The target is a bacterial bAvd-like domain-containing protein: MDIQTKTDIIHQKIYDFLLYIYPLLAKYPKFEKFSLQTATRNAILEMLQEVIKWDKTATKSHLYTVDTALQESKELLRLAHDLEYSAMNARHYGESCRKLKEIGVMLGEMIEEVKTRK

The starting design is a three-helix minibinder of 82 residues: GKEELEEKLKVVIRKLKLARKEEKKNGMSEELEAKADALFEEYNALADQYLEANGAEDNEEAPKKVDKILQALWFKVSKELD

The two are predicted to dock like this:
């Protein structure tokens, strides 16, 4: 599978994850609206923004930024789960981790591929 | 007022924590998830009322102070049930 195909796949997977996560984030306690909720939404949105920039420029730093944003997103979702917010219960957190792992595995393959090319 | 809304908030937070404890003990079900979602909608409606009553100043600092109060109340009630 070539890198352009992998790029298209992770782009779609990130977009689908946003569709999944948006209604869950909206169910965080109101006091999180401008804190954990927004921070988490922004980290996941950064994944989408940076995969698009990677696709349009072929600049490796954007691909690395997708990975950094993915790790940040995982930690912020873990925090909501550890704080026992019902929107990020065991079922939703487990599903989120599974979806992010699918992105992360392919992203890791892409990073290794571009690292060896230059 | 403020005190009445805080008592209503405490009641709904307790119900949310008890639902979370039931989930941990017995697993998630469609009925429990629907109950928790309804309780959370009630929580947010009360939180909006609290903010409107106590954070309606024309500056961005007042809503942040109210959010800190609501956060403290959430974790105070949660700790009481642990």
């Amino acid at each position: 599978m070539d890198i352009q195909t992998k790029t298209d796949i992770i782009h779609q997977k990130i977009y689908d994850f946003l569709l999944y996560i948006y209604p869950l984030l909206a169910k965080y306690p109101k006091f999180e609206k401008f804190s954990l909720q927004t921070a988490t939404r922004n980290a996941i949105l950064e994944m989408l923004q940076e995969v698009i920039k990677w696709d349009k420029t072929a600049t490796k730093s954007h691909l690395y930024t997708v990975d950094t944003a993915l790790q940040e997103s995982k930690e912020l979702l873990r925090l909501a789960h550890d704080l026992e917010y019902s929107a990020m219960n065991a079922r939703h957190y487990g599903e989120s981790c599974r979806k992010l792992k699918e992105i992360g595995v392919m992203l890791g393959e892409m990073i290794e591929e571009v690292k060896t090319r230059k | 007022g403020k005190e009445e809304l805080e008592e209503k908030l405490k009641v709904v937070i307790r119900k949310l924590k008890l639902a979370r404890k039931e989930e941990k003990k017995n697993g998630m079900s469609e009925e429990l998830e629907a109950k928790a979602d309804a309780l959370f909608e009630e929580y947010n409606a009360l939180a909006d009322q609290y903010l409107e009553a106590n954070g309606a100043e024309d500056n961005e600092e007042a809503p942040k102070k109210v959010d800190k109060i609501l956060q403290a109340l959430w974790f105070k009630v949660s700790k009481e049930l642990d």

The site centres on a nonpolar patch formed by target Pro29, Phe31, Leu83 and Tyr85. Around it lie the target's charged Lys27, Lys30, Glu84 and Arg91 and polar Asn89 and His92. The structures and binding effects described here may be plausible, but all are computed, not measured.

Each step modifies the parent sequence, meaning the best design so far. Substitutions carry forward only where stated.

## Step 1: Lys17 and Ala47

The binder takes valine in place of Lys17 (helix 1), which forms a salt bridge with target Glu84, and threonine in place of Ala47 (helix 2), which rests against target Lys30. Predicted annotation for the pair: strongly affinity-reducing. No reliable binding pose emerges. The lost charge pair may matter, as may placing β-branched residues in helices.

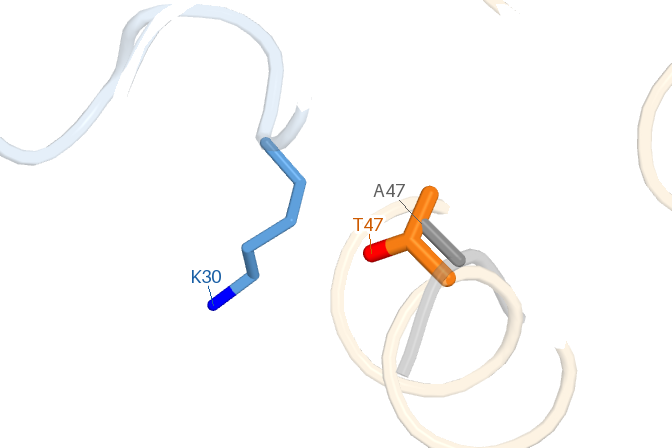
Threonine in place of Ala47 near target Lys30, overlaid on the parent pose, with the old side chain gray, the new one orange and target residues blue. Here and below, any dashes link polar atoms that lie close in one sampled model; the text goes by what most predictions agree on, which may be fewer bonds.

## Step 2: Gln71

A change is made to helix 3: aspartate in place of Gln71, which lies against target Phe31. The computed outcome for binding is essentially no change. The binder adopts a different pose, in which Asp71 touches and hydrogen-bonds to target Asn89, perhaps offsetting the lost contact.

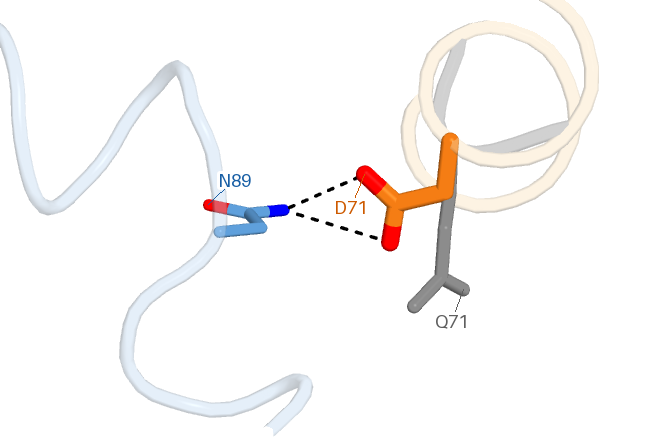
Aspartate in place of Gln71 near target Asn89, with the parent overlaid on the new pose.

## Step 3: Phe40, Asp48 and Gln71

Binder Phe40 touches target Pro29, Asp48 pairs with target Lys30, and Gln71 meets target Phe31. It is through lysine in place of Phe40, glutamine in place of Asp48 and tryptophan in place of Gln71 that the binder is modified, and its predicted affinity falls sharply. The complex cannot be modelled with confidence. A more positive helix 2 plausibly suits the target's lysines poorly, though no substitution is isolated.

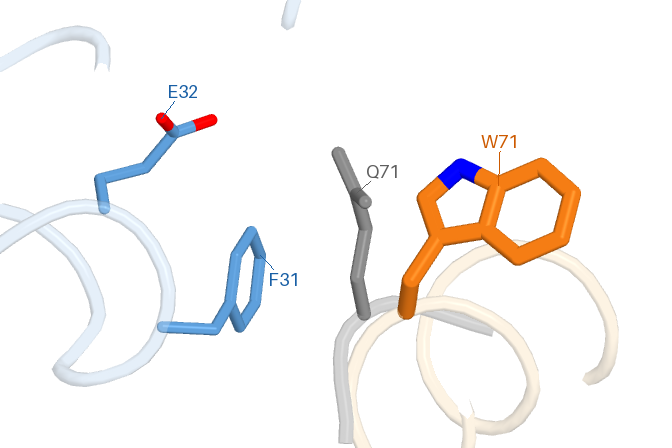
Tryptophan in place of Gln71, on the parent pose, with target Phe31 and Glu32.

## Step 4: Glu33

Helix 2 receives leucine in place of Glu33, which forms a salt bridge with target Arg91 and a hydrogen bond with target His92. In this variant, recognition of the target is predicted to be poorer. Its pose is uncertain, but leucine can make neither polar interaction, a likely cost.

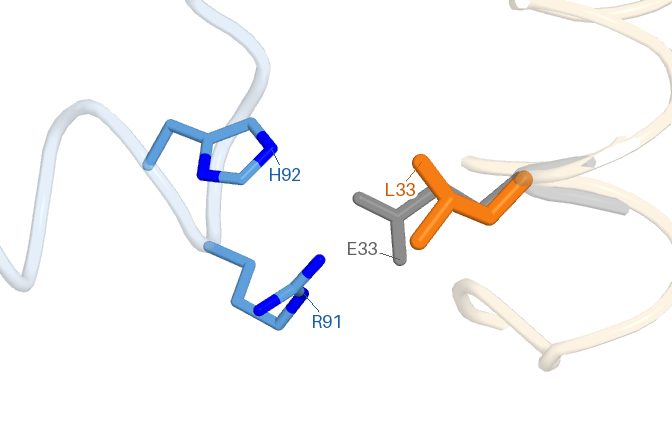
Leucine in place of Glu33, on the parent pose, with target Arg91 and His92.

## Step 5: Met28 and Asp67

The substitutions are tyrosine in place of Met28, a loop residue grazing target Asn89 and Arg91, and leucine in place of Asp67, which meets target Phe31 from helix 3. Predicted annotation: strongly affinity-enhancing. Both enter the parent sequence.

Tyr28 lies against target Arg91, and Leu67 fits among target Lys30, Phe31 and Phe34, while binder Leu70 eases away from Phe31. Removing a carboxylate from beside aromatic rings probably lowers the cost of shedding water, although either substitution could contribute.

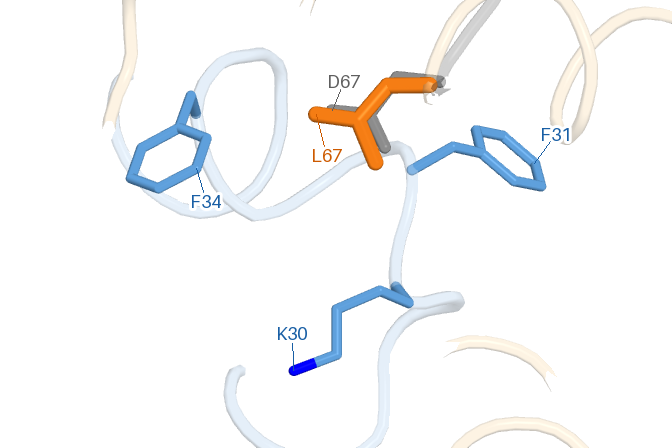
Leucine in place of Asp67, with target Lys30, Phe31 and Phe34.

## Step 6: Gln71

The binder now has methionine in place of Gln71, a neighbour of target Phe31. The expected outcome for binding is a steep decline, and no dependable pose is found. Since aspartate is tolerated in step 2, this position may prefer a polar side chain, but the contacts do not show why.

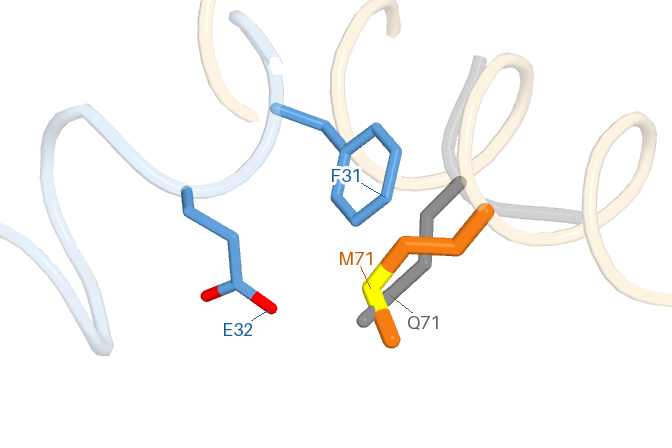
Methionine in place of Gln71, on the parent pose, with target Phe31 and Glu32.

## Step 7: Asn44, Asn59 and Glu60

Binder Asn44, in helix 2, touches target Lys30 and hydrogen-bonds to its backbone, while Asn59 (loop) and Glu60 (helix 3) make no lasting contact. With leucine in place of Asn44, serine in place of Asn59 and proline in place of Glu60, modelled affinity drops greatly. The binder's placement is unresolved. Leucine's side chain cannot supply that hydrogen bond, and proline may disturb helix 3.

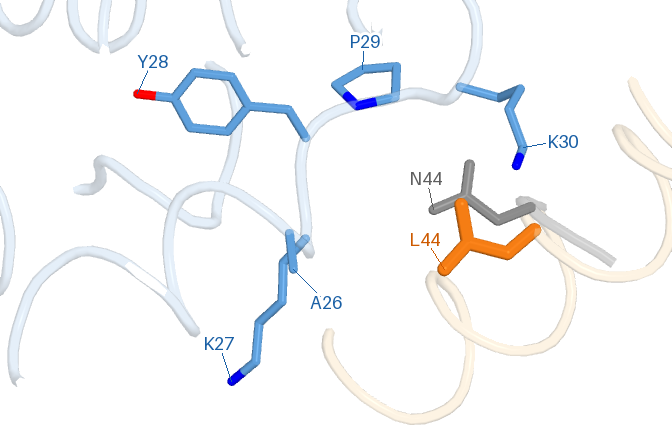
Leucine in place of Asn44, on the parent pose, with target Ala26 through Lys30.

## Step 8: Glu33

This step puts aspartate in place of Glu33, which in the current parent sequence hydrogen-bonds to target His92. Predicted recognition of the target is about the same. Asp33 bonds to target Asn89 instead, suggesting that this polar edge offers a shorter acid an alternative partner.

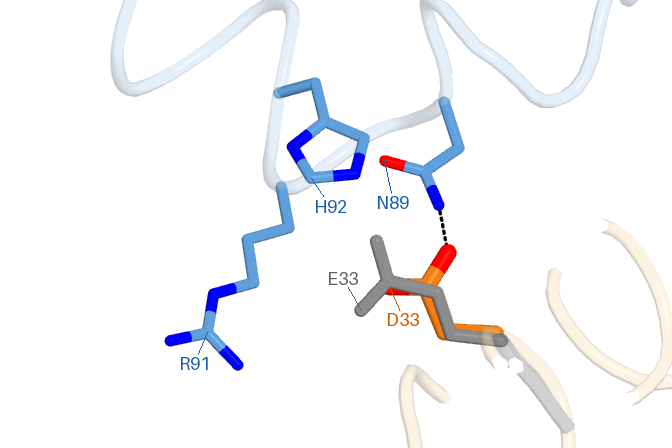
Aspartate in place of Glu33, with target Asn89, Arg91 and His92.

## Step 9: Leu67 and Leu70

Helix 3 takes glutamate in place of Leu67, which contacts target Lys30, Phe31 and Phe34, and tryptophan in place of Leu70, which only brushes Phe31. Computed annotation: strongly affinity-reducing. No credible pose results. Glutamate returns a negative charge to the aromatic patch and tryptophan may crowd it, so either could be responsible.

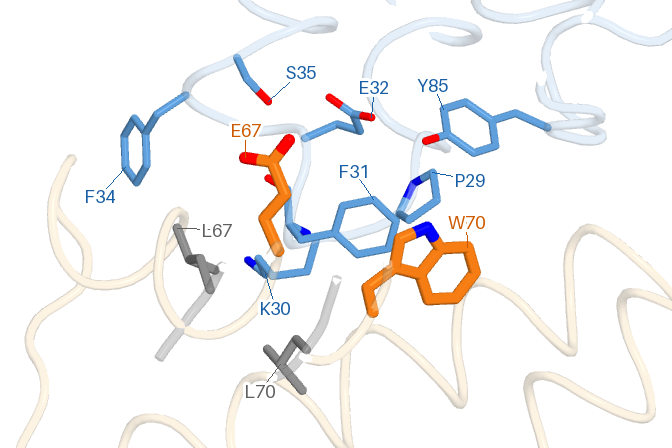
Glutamate in place of Leu67 and tryptophan in place of Leu70, on the parent pose, with target residues including Lys30, Phe31 and Phe34.

## Step 10: Phe40

A change is made to helix 2: asparagine in place of Phe40, whose ring rests on target Pro29 and Ser86. The predicted outcome for binding is a large improvement, and the substitution is carried forward.

Asn40 hydrogen-bonds to the backbone of target Lys27, and binder Leu70 regains its contact with target Phe31. A small amide probably satisfies this stretch of backbone in a way that a bulky nonpolar ring cannot.

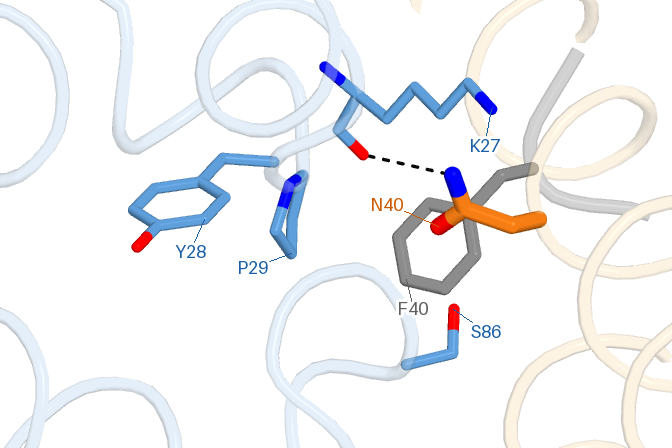
Asparagine in place of Phe40, with target Lys27, Tyr28, Pro29 and Ser86.

## Step 11: Lys17, Glu33 and Phe75

Binder Lys17 pairs with target Glu84, Glu33 now bonds to target Asn89 and Arg91, and Phe75 in helix 3 covers target Phe31, Leu83 and Tyr85. The binder is modified through isoleucine in place of Lys17, tyrosine in place of Glu33 and valine in place of Phe75, and its predicted affinity falls.

Tyr33 leans on target His92, but Ile17 and Val75 hold no stable contact, and Leu67 loses target Phe34. The missing salt bridge and nonpolar cover likely outweigh gains such as a hydrogen bond from binder Glu23 to target Asn89.

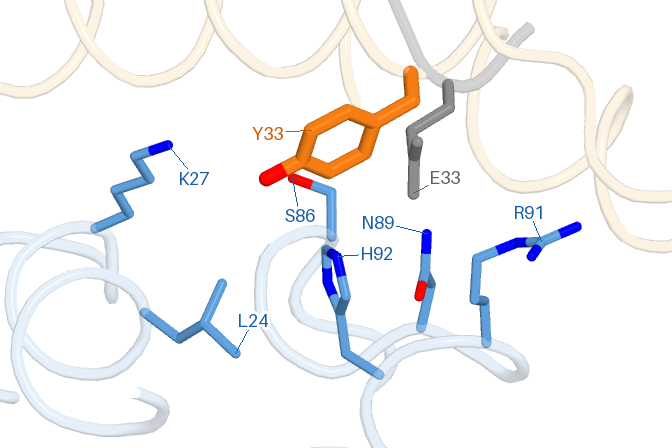
Tyrosine in place of Glu33, with target residues including Asn89, Arg91 and His92.

## Step 12: Lys17 and Asp48

This variant has threonine in place of Lys17 and leucine in place of Asp48, the salt-bridge partners of target Glu84 and Lys30 respectively. Recognition of the target is expected to be much poorer. The binder has no well-defined pose, plausibly because both charge pairs go at once.

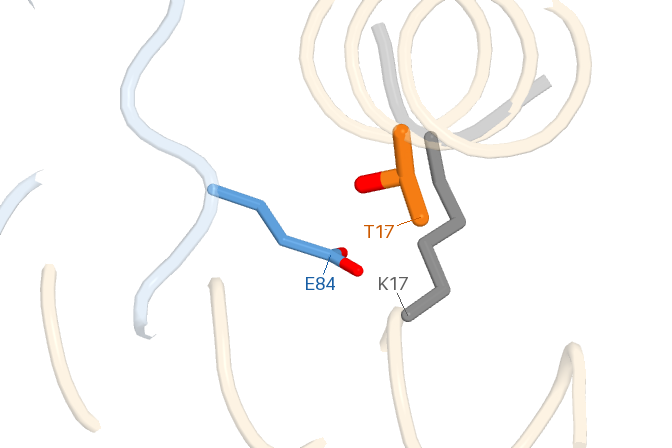
Threonine in place of Lys17, on the parent pose, with target Glu84.

## Step 13: Arg20, Glu33 and Pro63

The substitutions are lysine in place of Arg20 (helix 1), salt-bridged to target Glu84; tyrosine in place of Glu33, bonded to target Asn89 and Arg91; and glutamate in place of Pro63 (helix 3), which has no regular partner. Predicted annotation: affinity-enhancing. All three join the parent sequence.

Lys20 touches target Glu84 without the salt bridge, and Tyr33 meets target His92. Glu63 pairs with target Lys33 and lies against target Phe34. Binder Glu30 and Lys64 engage target Arg91 and Phe34 respectively, while binder Leu51 and Leu70 lose contacts. The wider reach of helix 3 may explain the gain, but no substitution is tested alone.

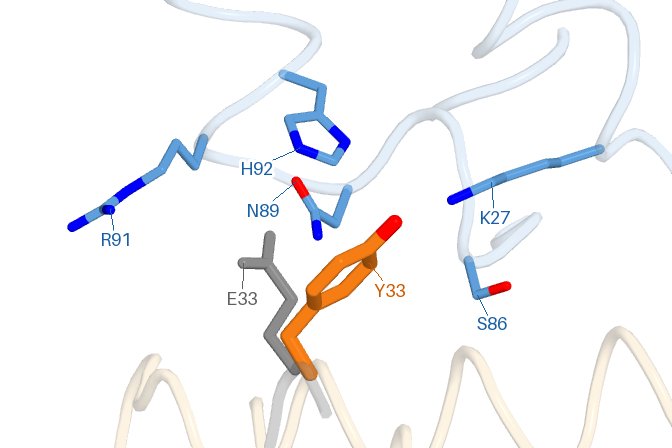
Tyrosine in place of Glu33, with target Lys27, Ser86, Asn89, Arg91 and His92.

## Step 14: Tyr28, Asp48 and Leu67

The binder receives asparagine in place of Tyr28, which touches target Arg91; valine in place of Asp48, which pairs with target Lys30; and asparagine in place of Leu67, which sits among target Lys30, Phe31 and Phe34. The modelled outcome for binding is little change.

Asn28 disengages, Val48 only skims target Lys30, and Asn67 keeps just target Phe31. Compensation may come from binder Leu70 returning to Phe31 and Tyr33 shifting to target Asn89 and Arg91. The result hints that step 5 owes more to removing an acid than to adding leucine.

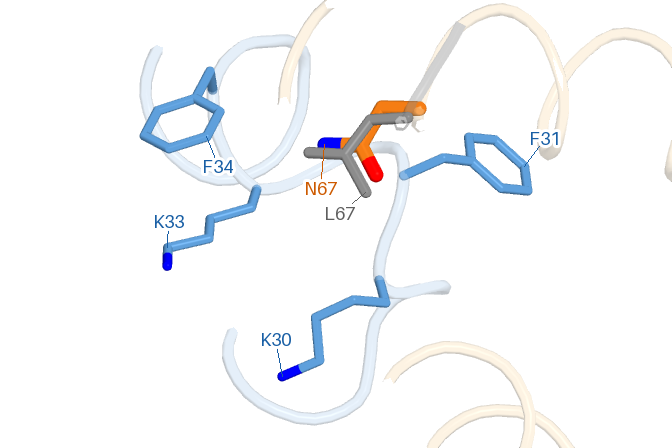
Asparagine in place of Leu67, with target Lys30, Phe31, Lys33 and Phe34.

## Step 15: Tyr43 and Glu60

Binder Tyr43, in helix 2, spans target Pro29 and Phe31, and Glu60 now touches target Phe34. With valine in place of Tyr43 and tryptophan in place of Glu60, computed affinity falls. Val43 makes no consistent contact, and Trp60 hardly reaches Phe34. Valine is probably too short to cover the central patch, though tryptophan may share the blame.

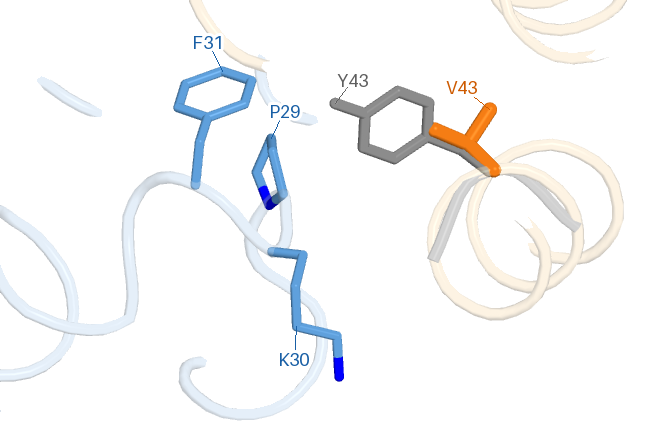
Valine in place of Tyr43, with target Pro29, Lys30 and Phe31.

## Step 16: Lys20

Helix 1 takes histidine in place of Lys20, which rests against target Glu84. In this variant, predicted recognition of the target is essentially intact. His20 keeps the contact and adds a hydrogen bond, while binder Lys24 loses its salt bridge to Glu84, so the effects may cancel.

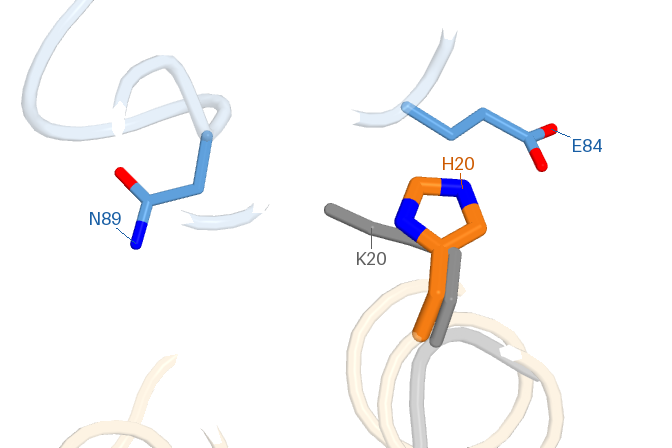
Histidine in place of Lys20, with target Glu84 and Asn89.

## What the target wants

The best design comes from step 13, and its sequence is: GKEELEEKLKVVIRKLKLAKKEEKKNGYSEELYAKADALNEEYNALADQYLEANGAEDNEEAEKKVLKILQALWFKVSKELD

It differs from the start by Lys20, Tyr28, Tyr33, Asn40, Glu63 and Leu67, and is predicted to bind far better.

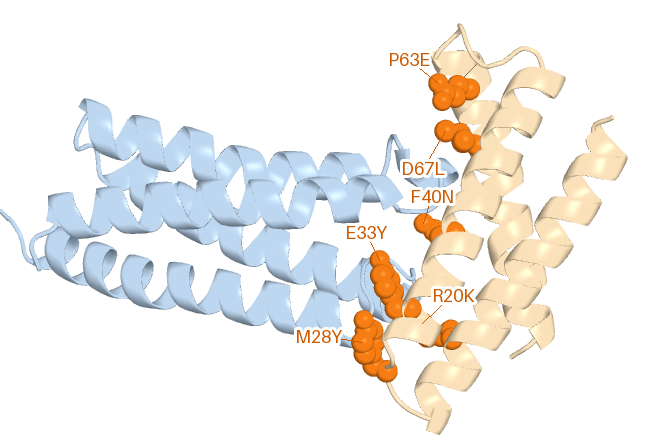
The final complex, with the target pale blue, the binder pale orange and side chains that differ from the start as orange spheres.

The predictions favor aromatic cover of target Pro29, Phe31, Leu83 and Tyr85 by binder Tyr43, Trp74 and Phe75, although Trp74 is never varied. Beside this core they favor an uncharged residue at binder position 67, a polar one at 71, and small amides at 40 and 44 that bond to the target backbone. Asn40 has the clearest support, because its gain comes from a single substitution.

At the rim, they favor complementary charges: binder Lys17 and Lys24 facing target Glu84, and acids at binder positions 30, 37, 48 and 63 facing target Arg91, Lys27, Lys30 and Lys33 respectively. Asp48 is dispensable in one combination. Binder position 33 accepts an acid or tyrosine, both capable of hydrogen bonding.

The predictions argue directly against leucine at 33, phenylalanine at 40 and methionine at 71. On the weaker evidence of combined substitutions, they also disfavor an acid at 67, replacing Lys17 or Asn44, and shrinking Tyr43 or Phe75 to valine.